# A nanobody against a TniQ family protein, replacement by replacement

The surface this nanobody covers is a mostly helical patch on a TniQ family protein from Bacillaceae. It offers aromatic rings and small side chains to pack against, interspersed with polar groups, charges and accessible backbone.

Target sequence: MINFLPQIYENELLYSVIARYQRMTGIVSKRALVEDLFGRIIKYYSSLFPQYIQSFVDNLPLGSKITVKELIQNHTMYSFYTAFLSEKKANTVYQHMAYGNKGAKINPKQLIGLGGSKVRFQNI

Starting nanobody: QVQLQESGGGLVQPGGSLRLSCAASGDLSNILFFGWYRQAPGHQRELVAVKTSSGKTEYTESVKGRFTISRDNARKMVYLQMNSLKPEDTAVYYCNARKFVGSDANPYLYDYWGQGTQVTVSS

Backbone model:
């Protein structure tokens, strides 16, 4: 459990919050930073497509009111990336972002690395 | 539950303009985004434009620079301004709202759709 998290700004993406935390703590290693914030090792952590967000919330200071839904909805690119997906596929992506592969297995490169046309699946 | 009602479709000549309107009602809490989709005969429904709860907009490539999605939160309206219309824009246009339903512990995304409004672009 971490002792403190910087104030999350309106519309600020989670990677920005993590970068501010890194500057405040002086943690140099990305692996160590992620392990400190999430309370677990994340083998393939992506800054633009985070996973294990439930673990991040569970590792927040006592009395924190931030929820997994709020983070995914308002502080990630989830809405933008999943707009091109069916509701069923969007729910699968939500489960992966919340719980990693335990929630759902997805290929993050299909969402992030495909560029605009492939990220915006024409067959929703 | 969300109800969506489109209006503003019609017949227009190439190069013309139309403004589609979508009246939203019901429980508008926890909206992830509003969007406009279209479906031409023999084609799958495709995303045209989306406006997220954070205010970010995105458009399919074929309409960038010609179409603008906007919202009037006070009137609970979503608009699609369509300029420089082309015959390939001919389709039924659907307003969409995607929102979280269920509990905060077990949220689930659900899509709400209007009935559609026909846009026909022909000389």
């Amino acid at each position: 459990m971490i002792n403190f998290l910087p104030q999350i700004y309106e519309n600020e993406l989670l990677y920005s919050v993590i970068a501010r935390y890194q500057r405040m703590t002086g943690i140099v290693s990305k692996r160590a930073l992620v392990e400190d914030l999430f309370g677990r090792i994340i083998k393939y952590y992506s800054s633009l497509f985070p996973q294990y967000i439930q673990s991040f919330v569970d590792n927040l200071p006592l009395g924190s009111k931030i929820t997994v839904k709020e983070l995914i909805q308002n502080h990630t690119m989830y809405s933008f990336y999943t707009a091109f997906l069916s509701e069923k596929k969007a729910n699968t992506v939500y489960q992966h972002m919340a719980y990693g592969n335990k929630g759902a297995k997805i290929n993050p490169k299909q969402l992030i690395g495909l560029g605009g046309s492939k990220v915006r699946f024409q067959n929703i | 539950q969300v109800q969506l009602q489109e209006s503003g479709g019609g017949l227009v000549q190439p190069g013309g303009s139309l403004r589609l309107s979508c009246a939203a009602s019901g429980d508008l809490s926890n909206i992830l985004f509003f969007g406009w989709y279209r479906q031409a005969p023999g084609h799958q429904r495709e995303l045209v434009a989306v406006k997220t709860s954070s205010g970010k907009t995105e458009y399919t490539e074929s309409v960038k620079g010609r179409f603008t999605i906007s919202r009037d939160n006070a009137r609970k309206m979503v608009y699609l301004q369509m300029n420089s219309l082309k015959p390939e824009d001919t389709a039924v246009y659907y307003c969409n709202a995607r929102k979280f339903v269920g509990s905060d512990a077990n949220p689930y995304l659900y899509d709400y759709w209007g009935q559609g409004t026909q846009v026909t672009v022909s000389s």

Numbering runs sequentially along each chain and follows no antibody scheme. All structures and effects on binding are a prediction model's presumably reasonable guesses, and none is measured.

At the start, the binder's CDR1 loop meets target K69, Q73, Y78 and S79. CDR2 and a framework leucine cover target S79, F80, A83 and F84, while CDR3 reaches from target K69 and Y94 across to E87. Each candidate carries binder replacements made on the best design so far and is compared with that design.

## Candidate 1: K56I

The predicted binding outcome for K56I, set against the starting design, is a large loss. In CDR2, binder K56 lies against target F80; with isoleucine, the nanobody cannot be placed reliably. Lysine's long, flexible chain may follow the ring in a way a short, branched one cannot, or its charge may matter.

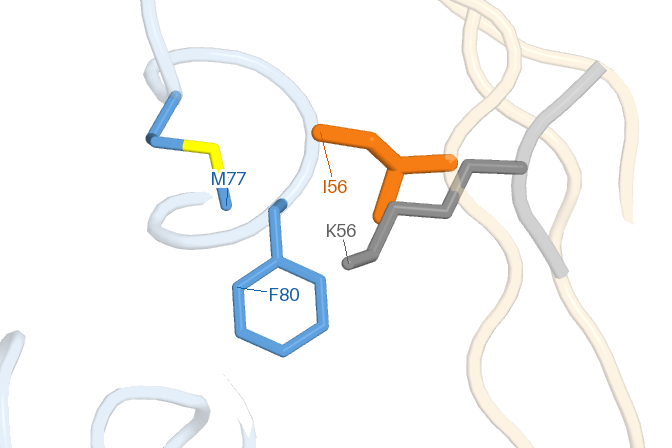
K56I near target M77 and F80, with the old side chain in gray, the new one in orange and target residues in blue. Throughout, dashed lines are the polar contacts of just the one model drawn; only those that persist from model to model count as bonds in the text.

## Candidate 2: Y108F

The Y108F variant is predicted to bind about as strongly as the starting design. This CDR3 position only grazes target N91, with either ring. The tyrosine hydroxyl therefore seems dispensable, but removing it brings no advantage, and the replacement is not kept.

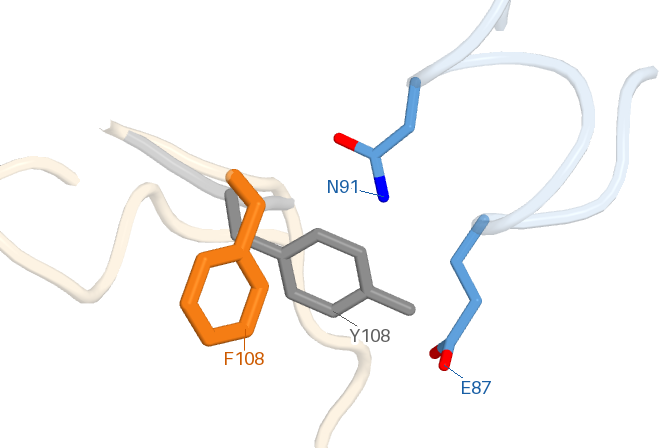
Y108F beside target E87 and N91.

## Candidate 3: Y108E

Bearing Y108E, the binder is expected to bind far less strongly. The light touch on target N91 gives way to an uncertain complex. Since phenylalanine is tolerated, the ring may support the shape of CDR3, or a new negative charge may be unwelcome near target E87. A residue with little direct contact can still matter.

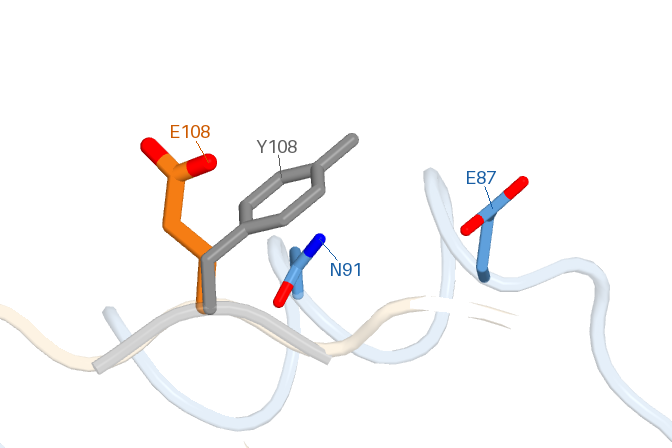
Y108E with target E87 and N91.

## Candidate 4: D104N

The model suggests that D104N leaves affinity about where it was. Binder D104, in CDR3, forms a salt bridge with target K69, and asparagine makes a hydrogen bond to the same lysine. A neutral polar partner apparently serves about as well as a charged one. The starting design stays.

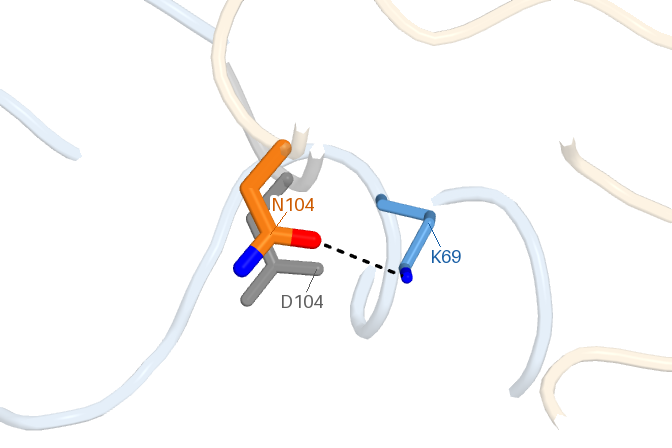
D104N next to target K69.

## Candidate 5: F100Y+Y108D

For F100Y+Y108D, the computed binding outcome is a large loss. In CDR3, binder F100 rests against target K69, Q73 and Y94, while binder Y108 skims target N91; the variant has no dependable placement. The result for Y108E makes the aspartate a suspect, but the added hydroxyl at position 100 cannot be judged separately.

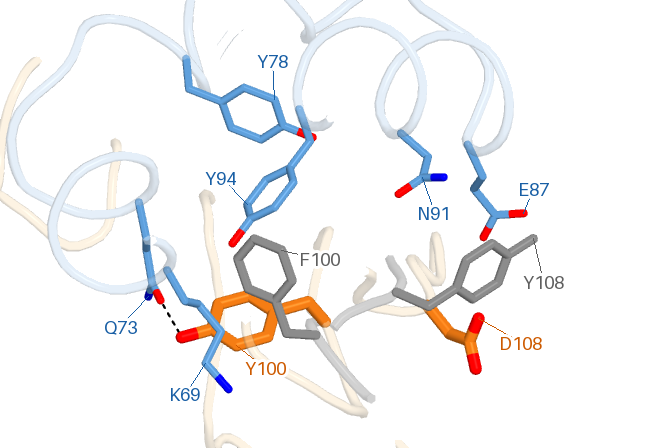
F100Y+Y108D among target K69, Q73, Y78, E87, N91 and Y94.

## Candidate 6: V50L+S54Q

The V50L+S54Q variant probably binds about as strongly as the starting design, according to the model. In CDR2, leucine keeps valine's contact with target A83. Where serine only brushes target N11, glutamine lies against target N11 and N74 and hydrogen-bonds to the latter's backbone. The binder also shifts on the target. Added contacts need not add up to a better design, and neither replacement is kept.

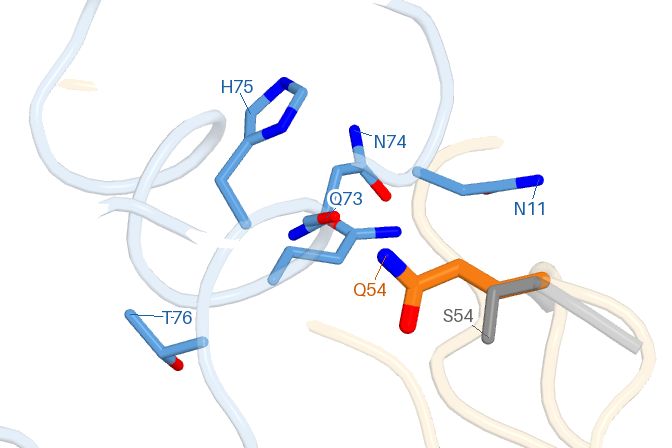
S54Q with target N11, Q73, N74, H75 and T76.

## Candidate 7: F33M

With F33M, the binder is predicted to hold the target with roughly unchanged strength. Binder F33, in CDR1, hardly reaches target A83, whereas flexible methionine settles against target S79 and A83. The closer fit may be offset by the cost of ordering a mobile side chain. Phenylalanine stays.

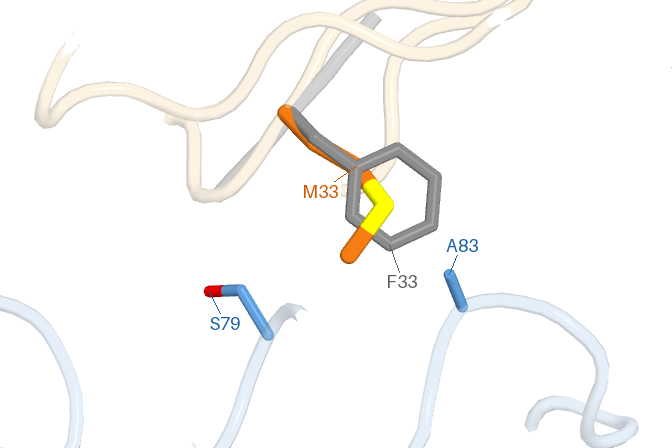
F33M beside target S79 and A83.

## Candidate 8: S54E+D111A

The model suggests that S54E+D111A leaves affinity lower than before. Binder S54 has only a glancing contact with target N11. Binder D111, in CDR3, lies against target E87 and makes a backbone hydrogen bond to it, despite their like charges. Alanine would remove that repulsion, yet the variant's placement is uncertain, and either replacement could be responsible.

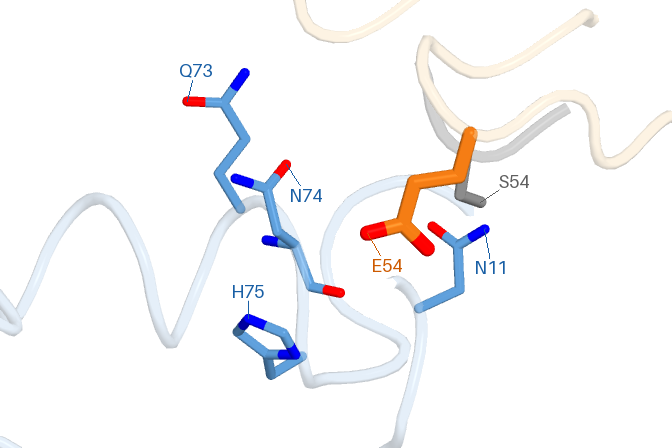
S54E near target N11, Q73, N74 and H75, with the variant laid onto the earlier design's pose.

## Candidate 9: P107K+L109I

The predicted outcome for P107K+L109I is a large loss of binding. In CDR3, binder P107 sits against target K69 and Y94, while binder L109 contacts target Y78 and A90 and makes a backbone hydrogen bond to target N91. No trustworthy complex emerges for the variant. Lysine may loosen the loop or repel target K69, and isoleucine's branching may fit poorly, but these effects cannot be separated.

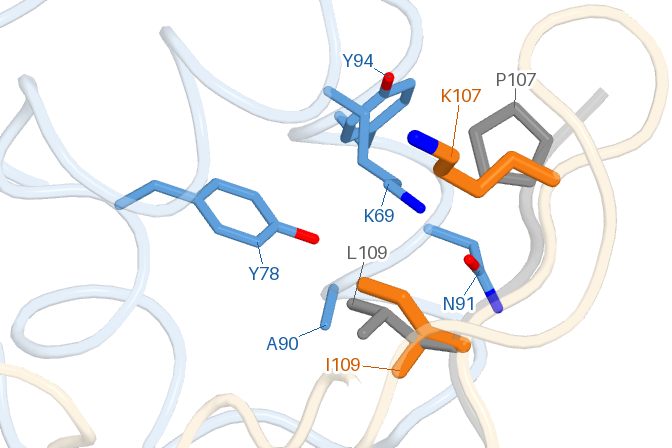
P107K+L109I overlaid on the earlier design's pose, with target K69, Y78, A90, N91 and Y94.

## Candidate 10: F100N

The F100N variant is expected to bind far less strongly. The phenyl ring that meets target K69, Q73 and Y94 is gone, and the model cannot settle on a bound arrangement. A small polar amide presumably cannot supply the broad packing surface this site needs.

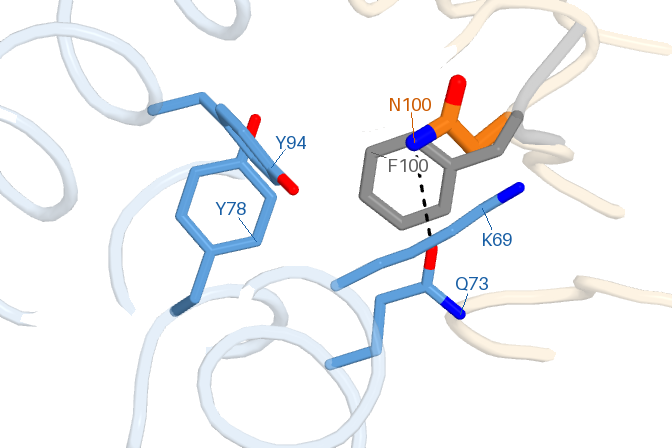
F100N among target K69, Q73, Y78 and Y94.

## Candidate 11: R98Y

Bearing R98Y, the binder has a much weaker predicted hold on the target. Binder R98, in CDR3, hydrogen-bonds to the backbone of target T82 and L85 and leans on target E87. Tyrosine yields no reliable complex. Arginine can donate hydrogen bonds to several backbone carbonyls at once, an arrangement tyrosine probably cannot reproduce.

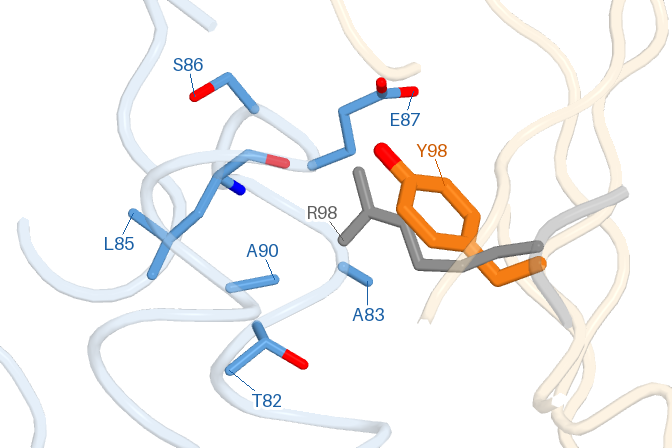
R98Y laid onto the earlier design's pose, with target T82, A83, L85, S86, E87 and A90.

## Candidate 12: Y110H

The model suggests that Y110H leaves affinity higher than before. Tyrosine and histidine alike only graze target E87 from this CDR3 position, so local contacts do not explain the gain. Elsewhere, binder S53 acquires a hydrogen bond to target Q73, perhaps through a subtle adjustment of the loops. Y110H is carried forward in the new best design so far.

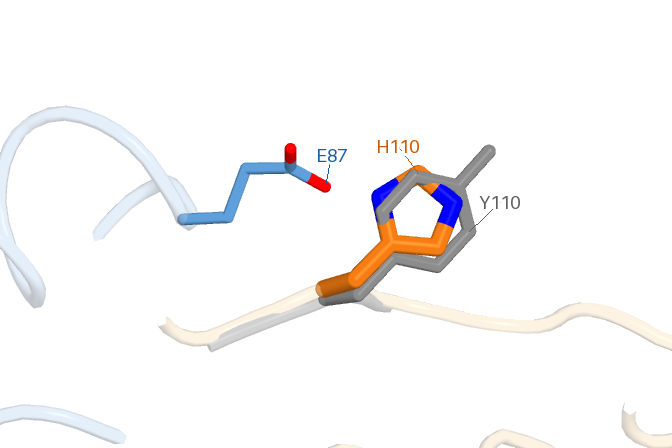
Y110H next to target E87.

## Candidate 13: F100L

Against the Y110H design, the computed binding outcome for F100L is a large loss. Phenylalanine's contacts with target K69, Q73 and Y94 give way to an unresolved placement. Leucine is hydrophobic yet fares badly, as asparagine does, which suggests that the site needs the size or flatness of an aromatic ring.

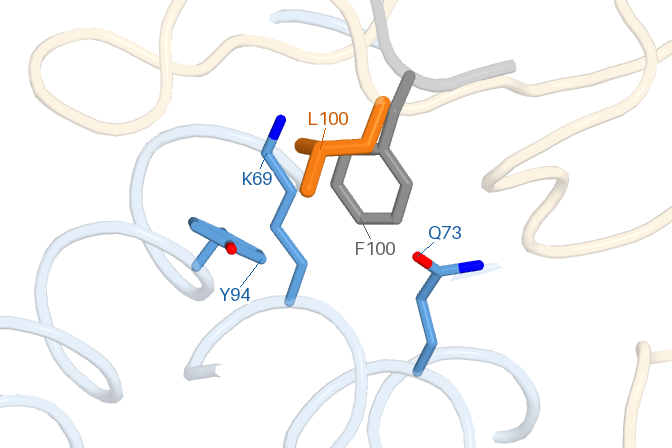
F100L with target K69, Q73 and Y94.

## Candidate 14: R98T

The R98T variant is predicted to bind far less strongly. Arginine bridges to the backbone of target T82 and L85, whereas threonine, probably too short to reach, leaves the complex in doubt. Together with R98Y, this points to a need for arginine's combination of length, charge and hydrogen-bond donors.

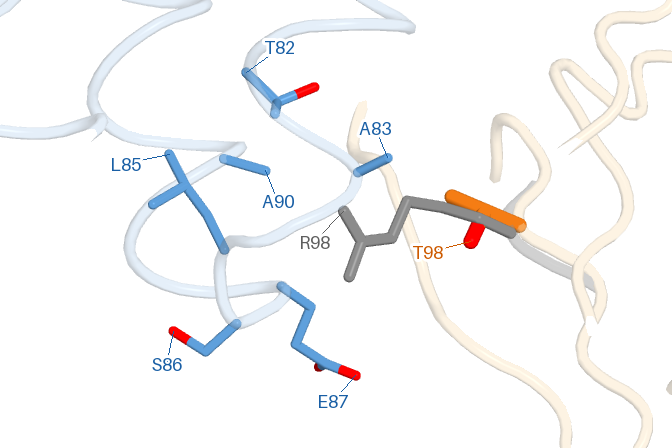
R98T superimposed on the earlier design's pose, with target T82, A83, L85, S86, E87 and A90.

## Candidate 15: N30V

Carrying N30V, the binder is expected to bind less strongly. Binder N30, in CDR1, hydrogen-bonds to target K69, and the valine variant cannot be positioned with confidence. Valine's side chain has no acceptor to offer the lysine, which may account for the loss. The Y110H design remains the best so far.

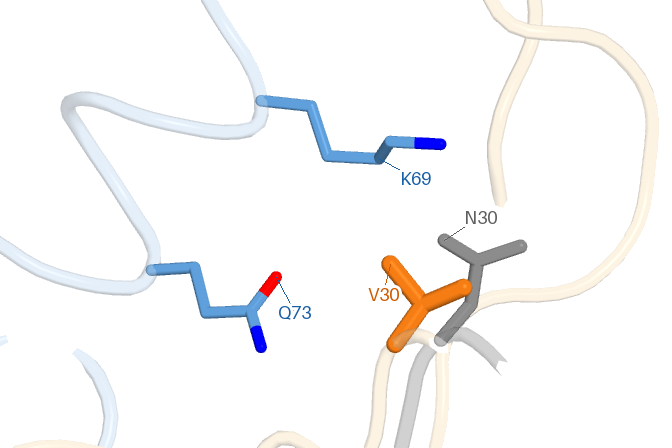
N30V near target K69 and Q73.

## Candidate 16: F100W

The model suggests that F100W leaves affinity much higher than before. Tryptophan keeps the packing against target K69 and Y94, extends it to target Y78, and hydrogen-bonds to target Q73, which phenylalanine only rests against. Its indole offers a broader flat face and an NH donor, plausibly suiting a site where the smaller leucine and asparagine fare poorly.

Some contacts disappear: binder I31's backbone hydrogen bond to target Q73, binder D104's salt bridge with target K69, and binder L109's contact with target A90. The new fit appears to outweigh them, and F100W is carried forward with Y110H.

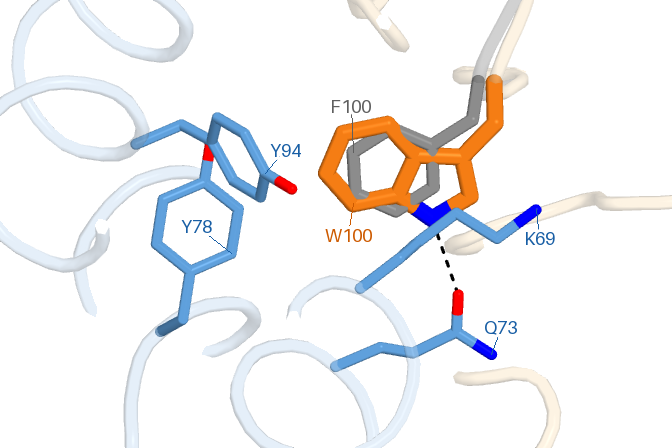
F100W among target K69, Q73, Y78 and Y94.

## Candidate 17: E58V+V101L

The predicted binding outcome for E58V+V101L, compared with the best design so far, is a gain. In CDR2, binder E58 contacts target F80, while valine meets both F80 and F84, putting a nonpolar group where a carboxylate was. Binder position 101, in CDR3, has no consistent target contact before or after. Elsewhere, binder D104 regains its salt bridge with target K69, and binder L32 loses touch with target S79. Better hydrophobic matching at position 58 is a plausible reason, but neither replacement is tested alone. Both are kept.

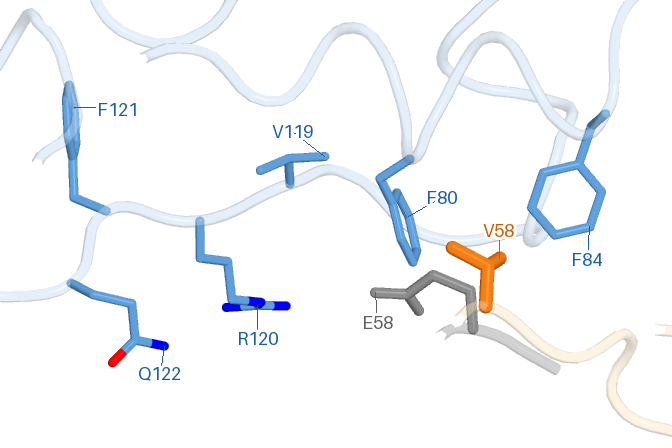
E58V with target F80, F84, V119, R120, F121 and Q122.

## The resulting design: E58V+F100W+V101L+Y110H

The best design overall combines E58V+F100W+V101L+Y110H. It is predicted to bind far better than the starting nanobody, and its interface is modelled with confidence.

Final sequence: QVQLQESGGGLVQPGGSLRLSCAASGDLSNILFFGWYRQAPGHQRELVAVKTSSGKTVYTESVKGRFTISRDNARKMVYLQMNSLKPEDTAVYYCNARKWLGSDANPYLHDYWGQGTQVTVSS

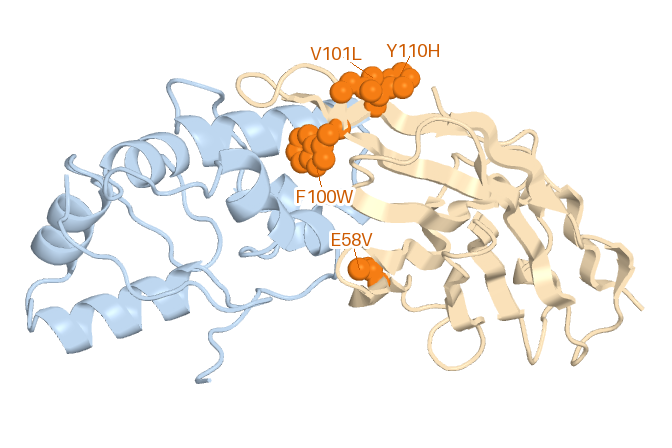
The whole final complex, with the target in pale blue, the binder in pale orange and the side chains that differ from the start as orange spheres.

## What this target wants from a binder

The predictions favor an interface anchored by CDR3. Binder position 100 needs a large aromatic side chain, best of those tried a tryptophan, against target K69, Q73, Y78 and Y94. Position 98 needs arginine to reach the backbone of target T82 and L85. Binder P107 and L109 add packing and are worth keeping, although they are only tested together. Position 104 accepts aspartate or asparagine opposite target K69, position 108 accepts tyrosine or phenylalanine, and histidine is favored at 110 for unclear reasons.

Over target F80, A83 and F84, the favored design presents nonpolar side chains: binder F33, L47, V50 and V58, the last introduced together with L101. Polar contacts border them, with binder Y37 hydrogen-bonding to the backbone of target A83 and binder S53 to target Q73.

Extra hydrophobicity does not help everywhere. The predictions argue against trading binder K56 for isoleucine or N30 for valine, as well as against shrinking the side chain at 100, giving up the arginine at 98 or placing an acidic residue at 108.